The starting design is a 124-residue nanobody directed at an AraC-type arabinose-binding/dimerisation domain-containing protein from Bacteroidota.

Target sequence: MKLHQKLSYISLGRGGYVIYHDDQGEIKFDYEFGGGDCVAIIFVPEPNHWHKQTGRNESERLQILTFVAQQAIRDKAPGCRYEISDKFIELVNSH

Starting nanobody: DVQLVESGGGLVQPGGSLRLSCAYSGSTSDILFMDWYRQAPGKERELVAGIAIPESLAADSTNYADSVKGRFTISRDSAKNTVYLQMNSLKPEDTAVYYCNAILPGGGRRAEYWGQGTQVTVSS

Co-folded model of the target and the binder:
């Protein structure tokens, strides 16, 4: 079995969806673009709701979100950094 | 929950100015963005201006529709839990109901709240 991680994007005005894909299926995340080159919020399930909302093990959460953050930067926000918290992936300026 | 109350609308002549206010209350600590939208009769609601609320998002924290750049300014006063829209050099095409909108997280999703709107009419 071959794991294929990728993202696709749906833009709806200033926001939209970031869709994560792998061999087990898709996870759709809401996002909001805040302006400038880097400022964005990707809304994510908290750890204690992750399995219920995604069907994935909680142990996969950080791994999946790290891929999402890094790939979103490569695709849409090169030169930015990210922070992952219980509720968000934040894409922010490097300073 | 968040409650939003707009005020400051009215009738003004072309070239005039108005300042709209949006007072927000309730569970306000999680607000990420506040926006002004407008809707003219027979048209779709359109984004006018937006501002990021958290300081972590402060760089380039405001945005504007092209049609209002240079004439409208969005600002905030966090001590008063209020966002403002200063509208200068008003034109008849600015006539619309103006709505305040707040964007928050909710259950791993994007949630939004709307005010009831305030009418702006630009006519001679």
């Amino acid at each position: 079995m071959k794991l294929h991680q990728k993202l696709s994007y749906i833009s709806l005005g200033r926001g939209g969806y970031v869709i994560y894909h792998d061999d087990q299926g898709e996870i759709k995340f809401d996002y909001e673009f805040g302006g400038g080159d880097c400022v964005a919020i990707i809304f994510v399930p908290e750890p204690n709701h992750w399995h219920k909302q995604t069907g994935r093990n909680e142990s996969e959460r950080l791994q999946i979100l790290t891929f999402v953050a890094q790939q979103a930067i490569r695709d849409k926000a090169p030169g930015c950094r990210y922070e992952i918290s219980d509720k968000f992936i934040e894409l922010v300026n490097s300073h | 929950d968040v409650q939003l109350v707009e005020s400051g609308g009215g009738l003004v002549q072309p070239g005039g100015s108005l300042r709209l206010s949006c007072a927000y209350s309730g569970s306000t600590s999680d607000i990420l963005f506040m926006d002004w939208y407008r809707q003219a009769p027979g048209k779709e609601r359109e984004l006018v201006a937006g501002i990021a609320i958290p300081e972590s998002l402060a760089a380039d924290s405001t945005n504007y529709a092209d049609s209002v750049k240079g004439r409208f300014t969005i600002s905030r006063d966090s001590a008063k839990n209020t966002v403002y829209l200063q509208m200068n050099s008003l034109k008849p095409e600015d006539t619309a109901v103006y709505y305040c909108n707040a964007i928050l997280p909710g259950g791993g999703r994007r949630a939004e709240y709307w005010g009831q709107g305030t009418q702006v009419t630009v006519s001679s």

The nanobody lies across the target's strands. Its Leu32 and Phe33 (CDR1), Leu57 (CDR2) and Pro105 (CDR3) cover a hydrophobic patch made of target Val39, Ile41, Phe43 and Phe88. Nearby, binder Asp35, Arg109 and Arg110 form salt bridges with target Arg14, Asp30 and Glu32, respectively. Numbering runs sequentially along each chain and follows no antibody scheme.

All structures and binding effects here are computed, and however plausible, none has been measured. Each mutant is built from and compared with the reference, the best design up to that point.

## Position 57

Does Leu57 to Tyr give the nanobody better affinity than the reference? No, predicted affinity is about equal. Both side chains rest on target Val39 and Ile41, so the ring seems to add little to what leucine supplies. Leu57 stays.

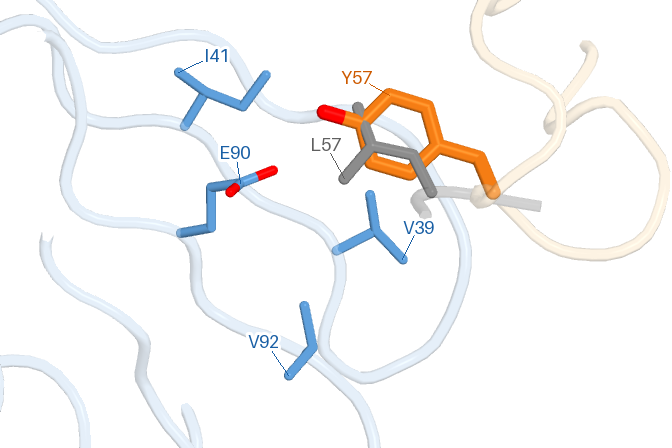
Leu57 to Tyr, with the old side chain gray, the new one orange, and target Val39, Ile41, Glu90 and Val92 blue. Here and below, any dashes link polar atoms that lie close in one sampled model; some don't hold up in repeat predictions, and the text doesn't count them.

## Position 107

What is the expected effect of Gly107 to Asp? Binding is likely improved. In CDR3, glycine offers only a backbone hydrogen bond to target Gln53. Aspartate hydrogen-bonds to both His49 and Gln53, probably anchoring the loop to this helical part of the target. The mutant becomes the reference.

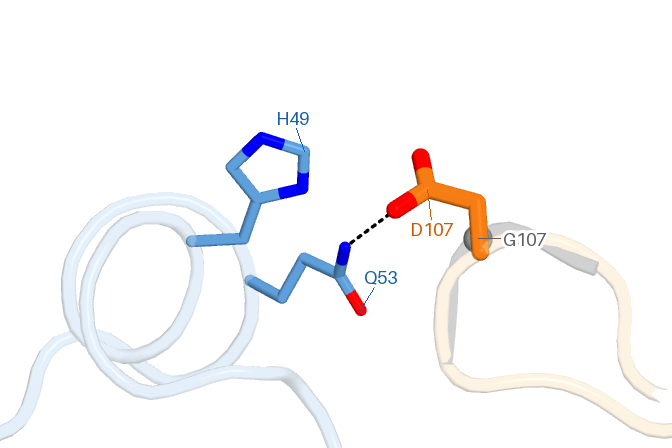
Gly107 to Asp, beside target His49 and Gln53.

## Positions 108 and 110

Does Gly108 to Lys with Arg110 to Ile disrupt association? Yes, severe disruption is predicted, and no reliable bound arrangement emerges. In the reference, Gly108 skims target Phe43, Val44, Pro45 and Gln53, while Arg110 lies against Asp30 and Phe43 and pairs with Glu32. Added bulk or the lost salt bridge could be responsible, and neither mutation is kept.

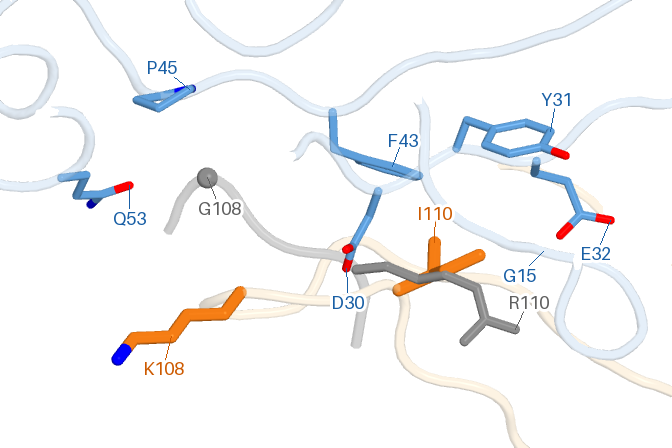
Gly108 to Lys and Arg110 to Ile, near target Asp30, Glu32, Phe43 and Pro45.

## Position 109

Which binds more strongly, the Arg109 to Gly mutant or the reference? The reference is predicted to, and it stands. Arginine forms a salt bridge with target Asp30, whereas glycine only grazes Asp30 and Phe43. The cost need not come from the missing charge, since glycine may also loosen the loop.

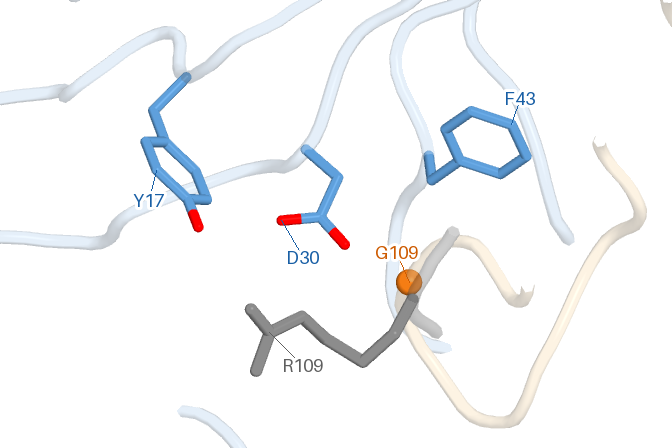
Arg109 to Gly, with target Tyr17, Asp30 and Phe43.

## Positions 103 and 110

Does Ile103 to His with Arg110 to Gly improve affinity? No, predicted affinity is far poorer, and the pair is dropped. Both original residues meet target Glu32, isoleucine by packing and arginine by charge. The mutant cannot be placed on the target with confidence, and the two effects cannot be separated.

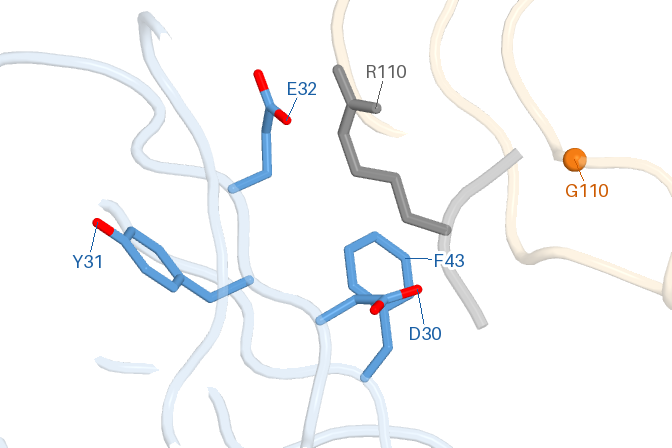
Arg110 to Gly, overlaid on the reference's pose, with target Asp30, Tyr31, Glu32 and Phe43.

## Position 108

How is Gly108 to Met expected to affect binding? It is likely to be greatly impaired, with no dependable model of the complex. Glycine makes only faint contact around target Phe43 and Pro45, yet replacing it alone is enough to do this. There may be no room for a side chain, or the loop may need a backbone shape that favors glycine. Gly108 stays.

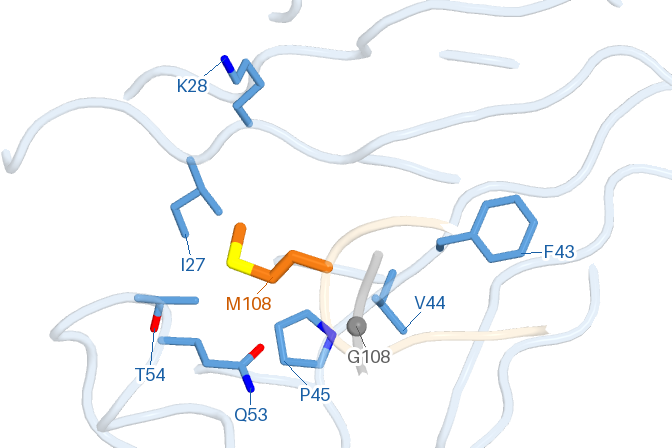
Gly108 to Met, near target Phe43, Val44, Pro45 and Gln53.

## Position 109 again

Does Arg109 to Asn disrupt association? No, modelled association is essentially unaffected, and the reference is unchanged. Like glycine, asparagine gives up the salt bridge and only brushes target Asp30 and Phe43. The bridge therefore looks dispensable, and glycine's penalty may come from flexibility.

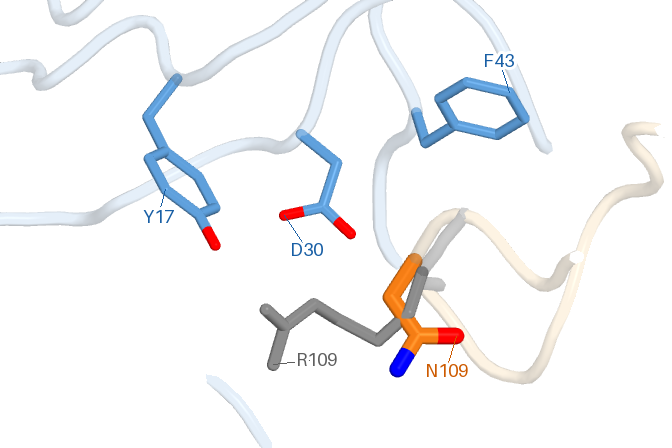
Arg109 to Asn, with target Tyr17, Asp30 and Phe43.

## Position 110

Which is the stronger binder, the Arg110 to Leu mutant or the reference? The reference is predicted to be far stronger, and the mutant finds no convincing fit. Leucine is hydrophobic enough to lie against target Phe43 but cannot pair with Glu32. This single mutation suggests that arginine's reach and charge matter, and Arg110 stays.

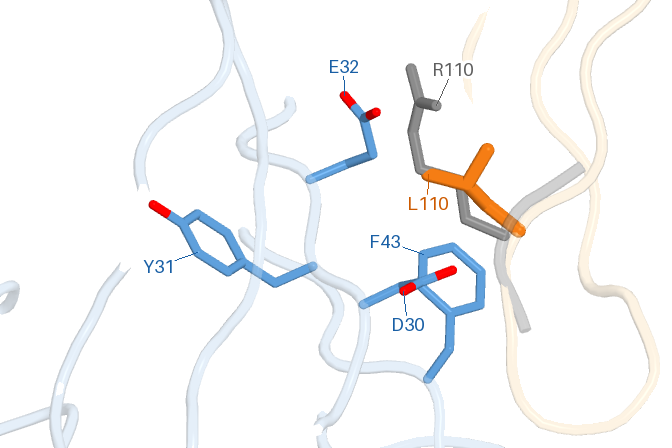
Arg110 to Leu, with target Asp30, Tyr31, Glu32 and Phe43.

## Positions 109 and 112

Does Arg109 to Gly with Glu112 to Arg give better affinity? Yes, predicted affinity is better, and both are carried forward. The bridge to target Asp30 goes, but binder position 112, previously without a steady contact, now pairs with target Glu32. Binder Arg110 also gains hydrogen bonds to the backbone of target Gly16 and Tyr31.

Because Arg109 to Gly alone is unfavorable, the gain points to position 112. It could reflect the new bridge or simply the removal of a negative charge near an acidic surface.

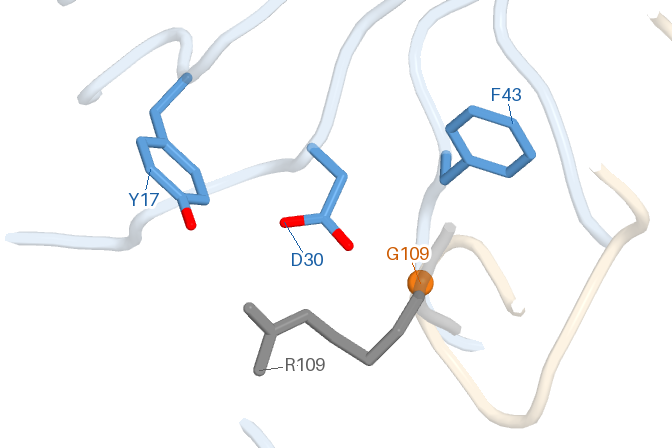
Arg109 to Gly, beside target Tyr17, Asp30 and Phe43.

## Positions 109 and 112 again

What should be expected from Gly109 to Arg with Arg112 to Asp? Binding is likely impaired, so the reference stands. Arg109 regains its bridge to target Asp30, but Asp112 has no lasting contact, and binder Arg110 loses its hydrogen bond to target Gly16. The result fits the idea that an acid at 112 is unwelcome near target Glu32.

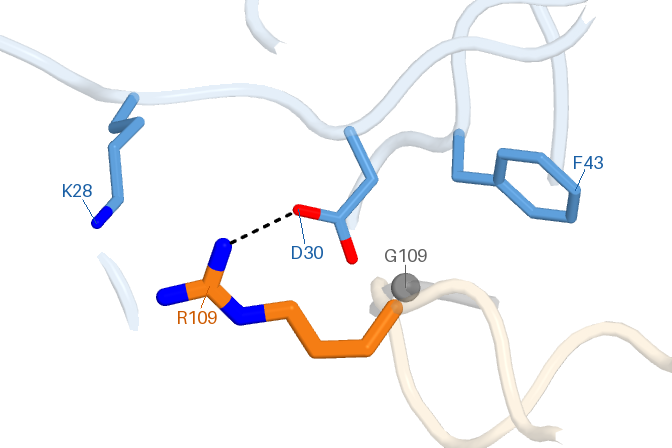
Gly109 to Arg, with target Lys28, Asp30 and Phe43.

## Positions 103 and 110 again

Does Ile103 to Leu with Arg110 to Tyr disrupt association? Yes, the predicted disruption is severe, leaving no trustworthy bound structure. Ile103 normally touches target Glu32, and tyrosine cannot reproduce arginine's salt bridge to that residue. Losing Arg110 probably suffices to explain the result, though Leu103 may contribute. Both mutations are discarded.

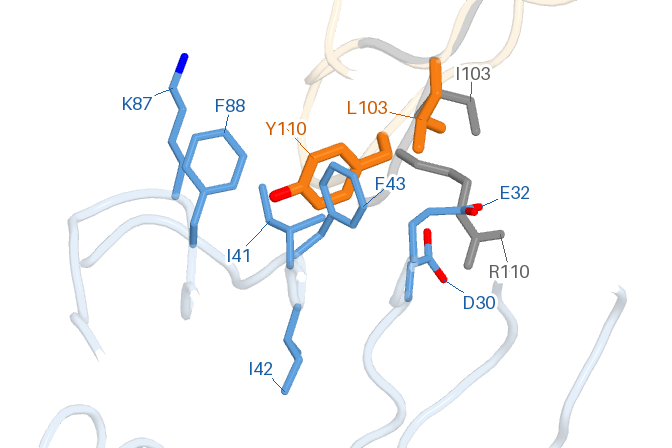
Ile103 to Leu and Arg110 to Tyr, overlaid on the reference's pose, near target Asp30, Glu32, Ile41 and Phe43.

## Positions 108 and 109

Which binds more strongly, the reference or a mutant with Gly108 to Asp and Gly109 to Glu? The reference does, by a wide predicted margin, and is retained. The glycines pass lightly over the target around Phe43, while the mutant has no well-defined placement. A side chain at 108 may again be the obstacle, and the new acids could also repel target Asp30.

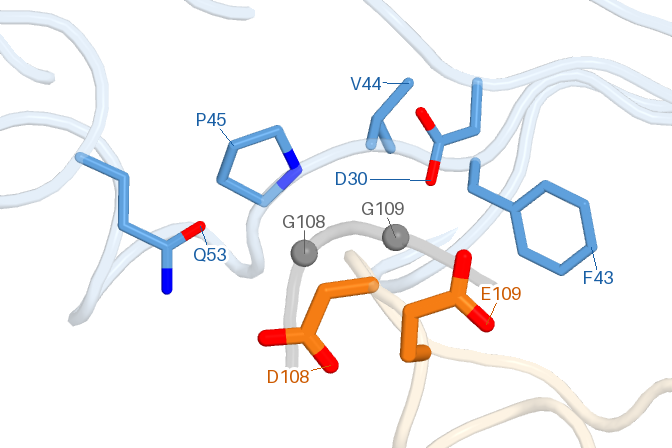
Gly108 to Asp and Gly109 to Glu, overlaid on the reference's pose, near target Asp30, Phe43, Pro45 and Gln53.

## Position 112

Does Arg112 to Gln improve affinity? No, computed affinity is about equal, and Arg112 stays. Glutamine loses the salt bridge to target Glu32 and makes no steady contact in its place. This suggests that the earlier gain comes mostly from removing the binder's glutamate.

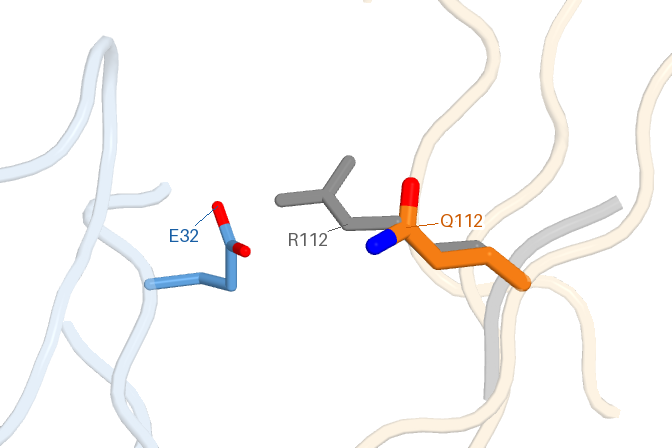
Arg112 to Gln, beside target Glu32.

## Position 35

What is the expected outcome of Asp35 to Asn? Binding is likely to be greatly impaired. Aspartate forms a salt bridge with target Arg14, which asparagine scarcely contacts, and binder Ser56 also loses its hydrogen bond to target Glu90. Since the two side chains are nearly the same size, charge seems to be what counts. Asp35 stays.

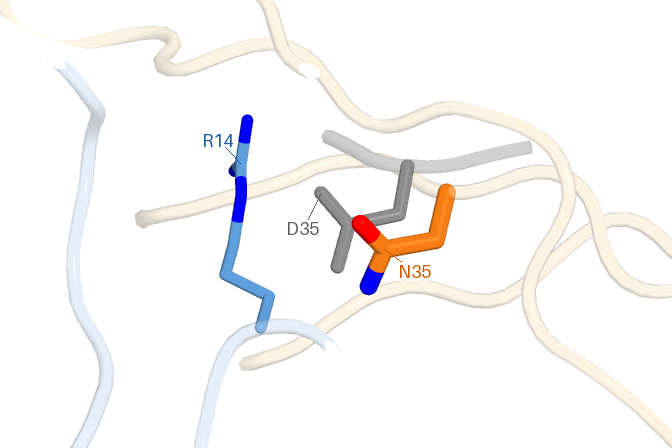
Asp35 to Asn, beside target Arg14.

## Position 57 again

Does Leu57 to Met disrupt association? No, it is predicted to be about the same. Leucine here rests on target Val39, and the flexible methionine also reaches Ile41 and Glu90. The added contacts bring no evident benefit, so the position looks tolerant, as it does with tyrosine. Leu57 stays.

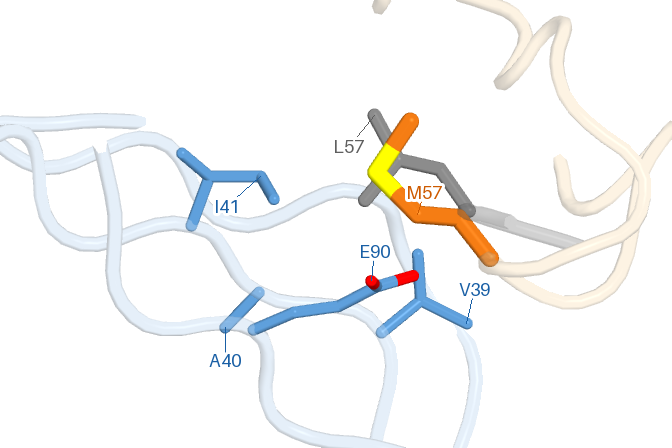
Leu57 to Met, with target Val39, Ala40, Ile41 and Glu90.

## Position 54

Which binds more strongly, the Pro54 to Phe mutant or the reference? The mutant is predicted to be stronger and becomes the reference. This CDR2 proline has no steady target contact, whereas phenylalanine lies across target Val39, Ile41, Glu90 and Val92. Its ring probably helps by burying more of this largely hydrophobic surface. Binder Ser61 also gains contact with target Val39 and a hydrogen bond to the backbone of Gly34.

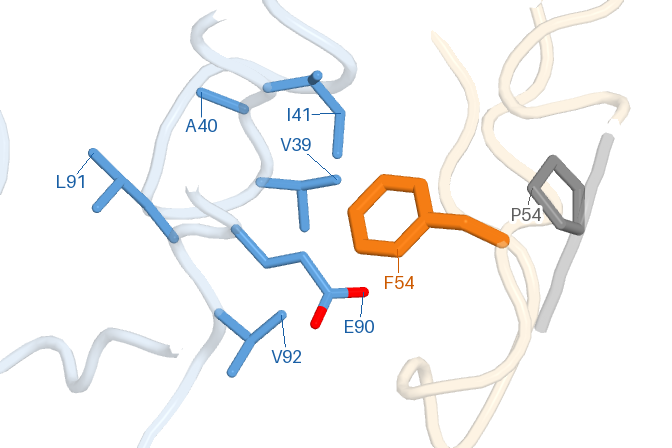
Pro54 to Phe, with target Val39, Ile41, Glu90 and Val92.

## Positions 54 and 107

Does Phe54 to His with Asp107 to Gly give better affinity? No, predicted affinity is far poorer, and neither is kept. The more polar histidine leaves target Val39, Ile41 and Val92 and only grazes Phe88 and Glu90. Glycine loses the hydrogen bonds to target His49 and Gln53. Two anchors appear to weaken together, and their shares of the loss are unknown.

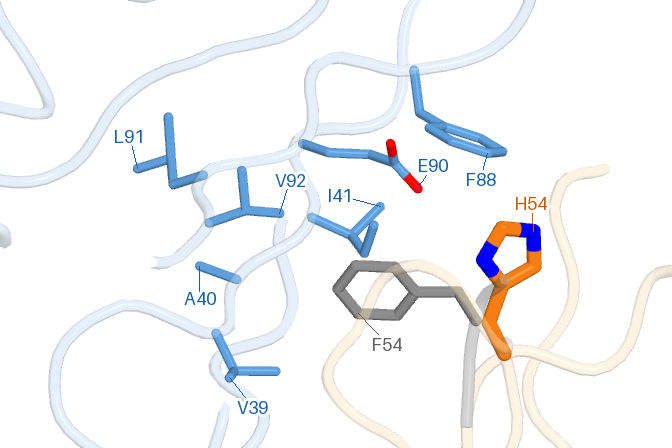
Phe54 to His, near target Val39, Ile41, Phe88, Glu90 and Val92.

## Positions 35 and 105

How is Asp35 to Asn with Pro105 to Gly expected to fare? Binding is likely much impaired, and the reference stands. The bridge to target Arg14 disappears, as does most of proline's packing against target Phe43, Lys87 and Phe88. Asn35 is already very costly alone, so this pair cannot show how much Pro105 matters.

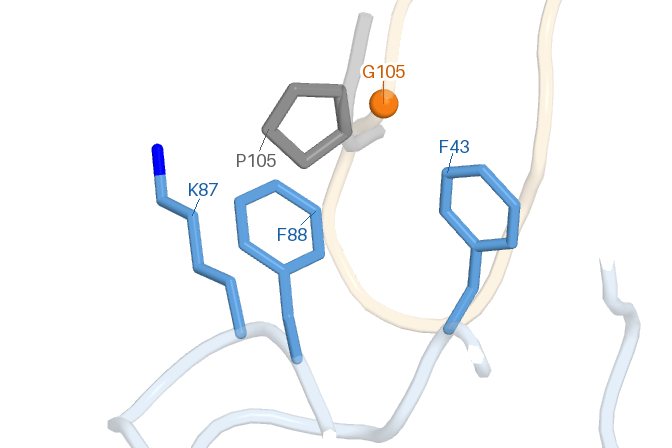
Pro105 to Gly, with target Phe43, Lys87 and Phe88.

## Position 32

Does Leu32 to Phe disrupt association? Yes, modelled association is weaker, and Leu32 stays. Both side chains meet target Ile41, Phe43 and Phe88, so the direct contacts do not explain the drop. The larger ring may shift its neighbors, since binder Phe54 loses contact with target Val92, and binder Ser61 with target Val39.

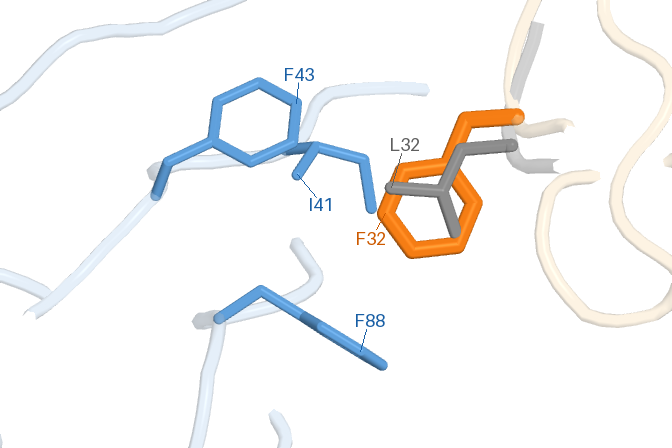
Leu32 to Phe, with target Ile41, Phe43 and Phe88.

## The resulting design

The best design overall carries Pro54 to Phe, Gly107 to Asp, Arg109 to Gly and Glu112 to Arg. It is predicted to bind far better than the starting nanobody, and its interface is modelled with confidence.

Final nanobody: DVQLVESGGGLVQPGGSLRLSCAYSGSTSDILFMDWYRQAPGKERELVAGIAIFESLAADSTNYADSVKGRFTISRDSAKNTVYLQMNSLKPEDTAVYYCNAILPGDGGRARYWGQGTQVTVSS

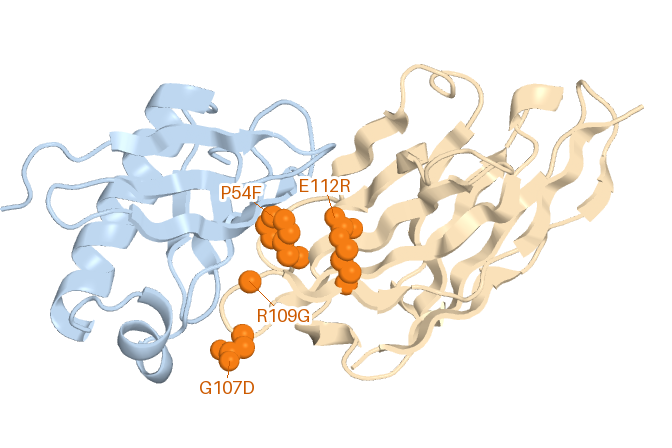
The whole final complex, with the target pale blue, the binder pale orange and the side chains that differ from the start as orange spheres.

## What this target wants

The predictions favor two charged anchors on the binder: aspartate at 35 facing target Arg14, and arginine at 110 pairing with target Glu32 while lying against Asp30 and Phe43. They also favor glycine at 108, despite its faint contacts. A single mutation at each of these sites causes a large predicted loss.

Over the target's hydrophobic strands, the predictions favor phenylalanine at binder position 54 but the smaller leucine at 32. Binder Phe33, Ile103 and Pro105 add packing, though their individual worth is untested. Toward target His49 and Gln53, a hydrogen-bonding aspartate at 107 is preferred to glycine.

Other binder positions allow some choice. Leucine, methionine and tyrosine look comparable at 57, as do arginine and glutamine at 112. Arginine and asparagine both serve at 109, where the final glycine arrives alongside Arg112 and is unfavorable alone. The changes predicted to be worth avoiding are neutralizing Asp35, replacing Arg110, adding a side chain at 108, enlarging Leu32 to phenylalanine and placing an acid at 112.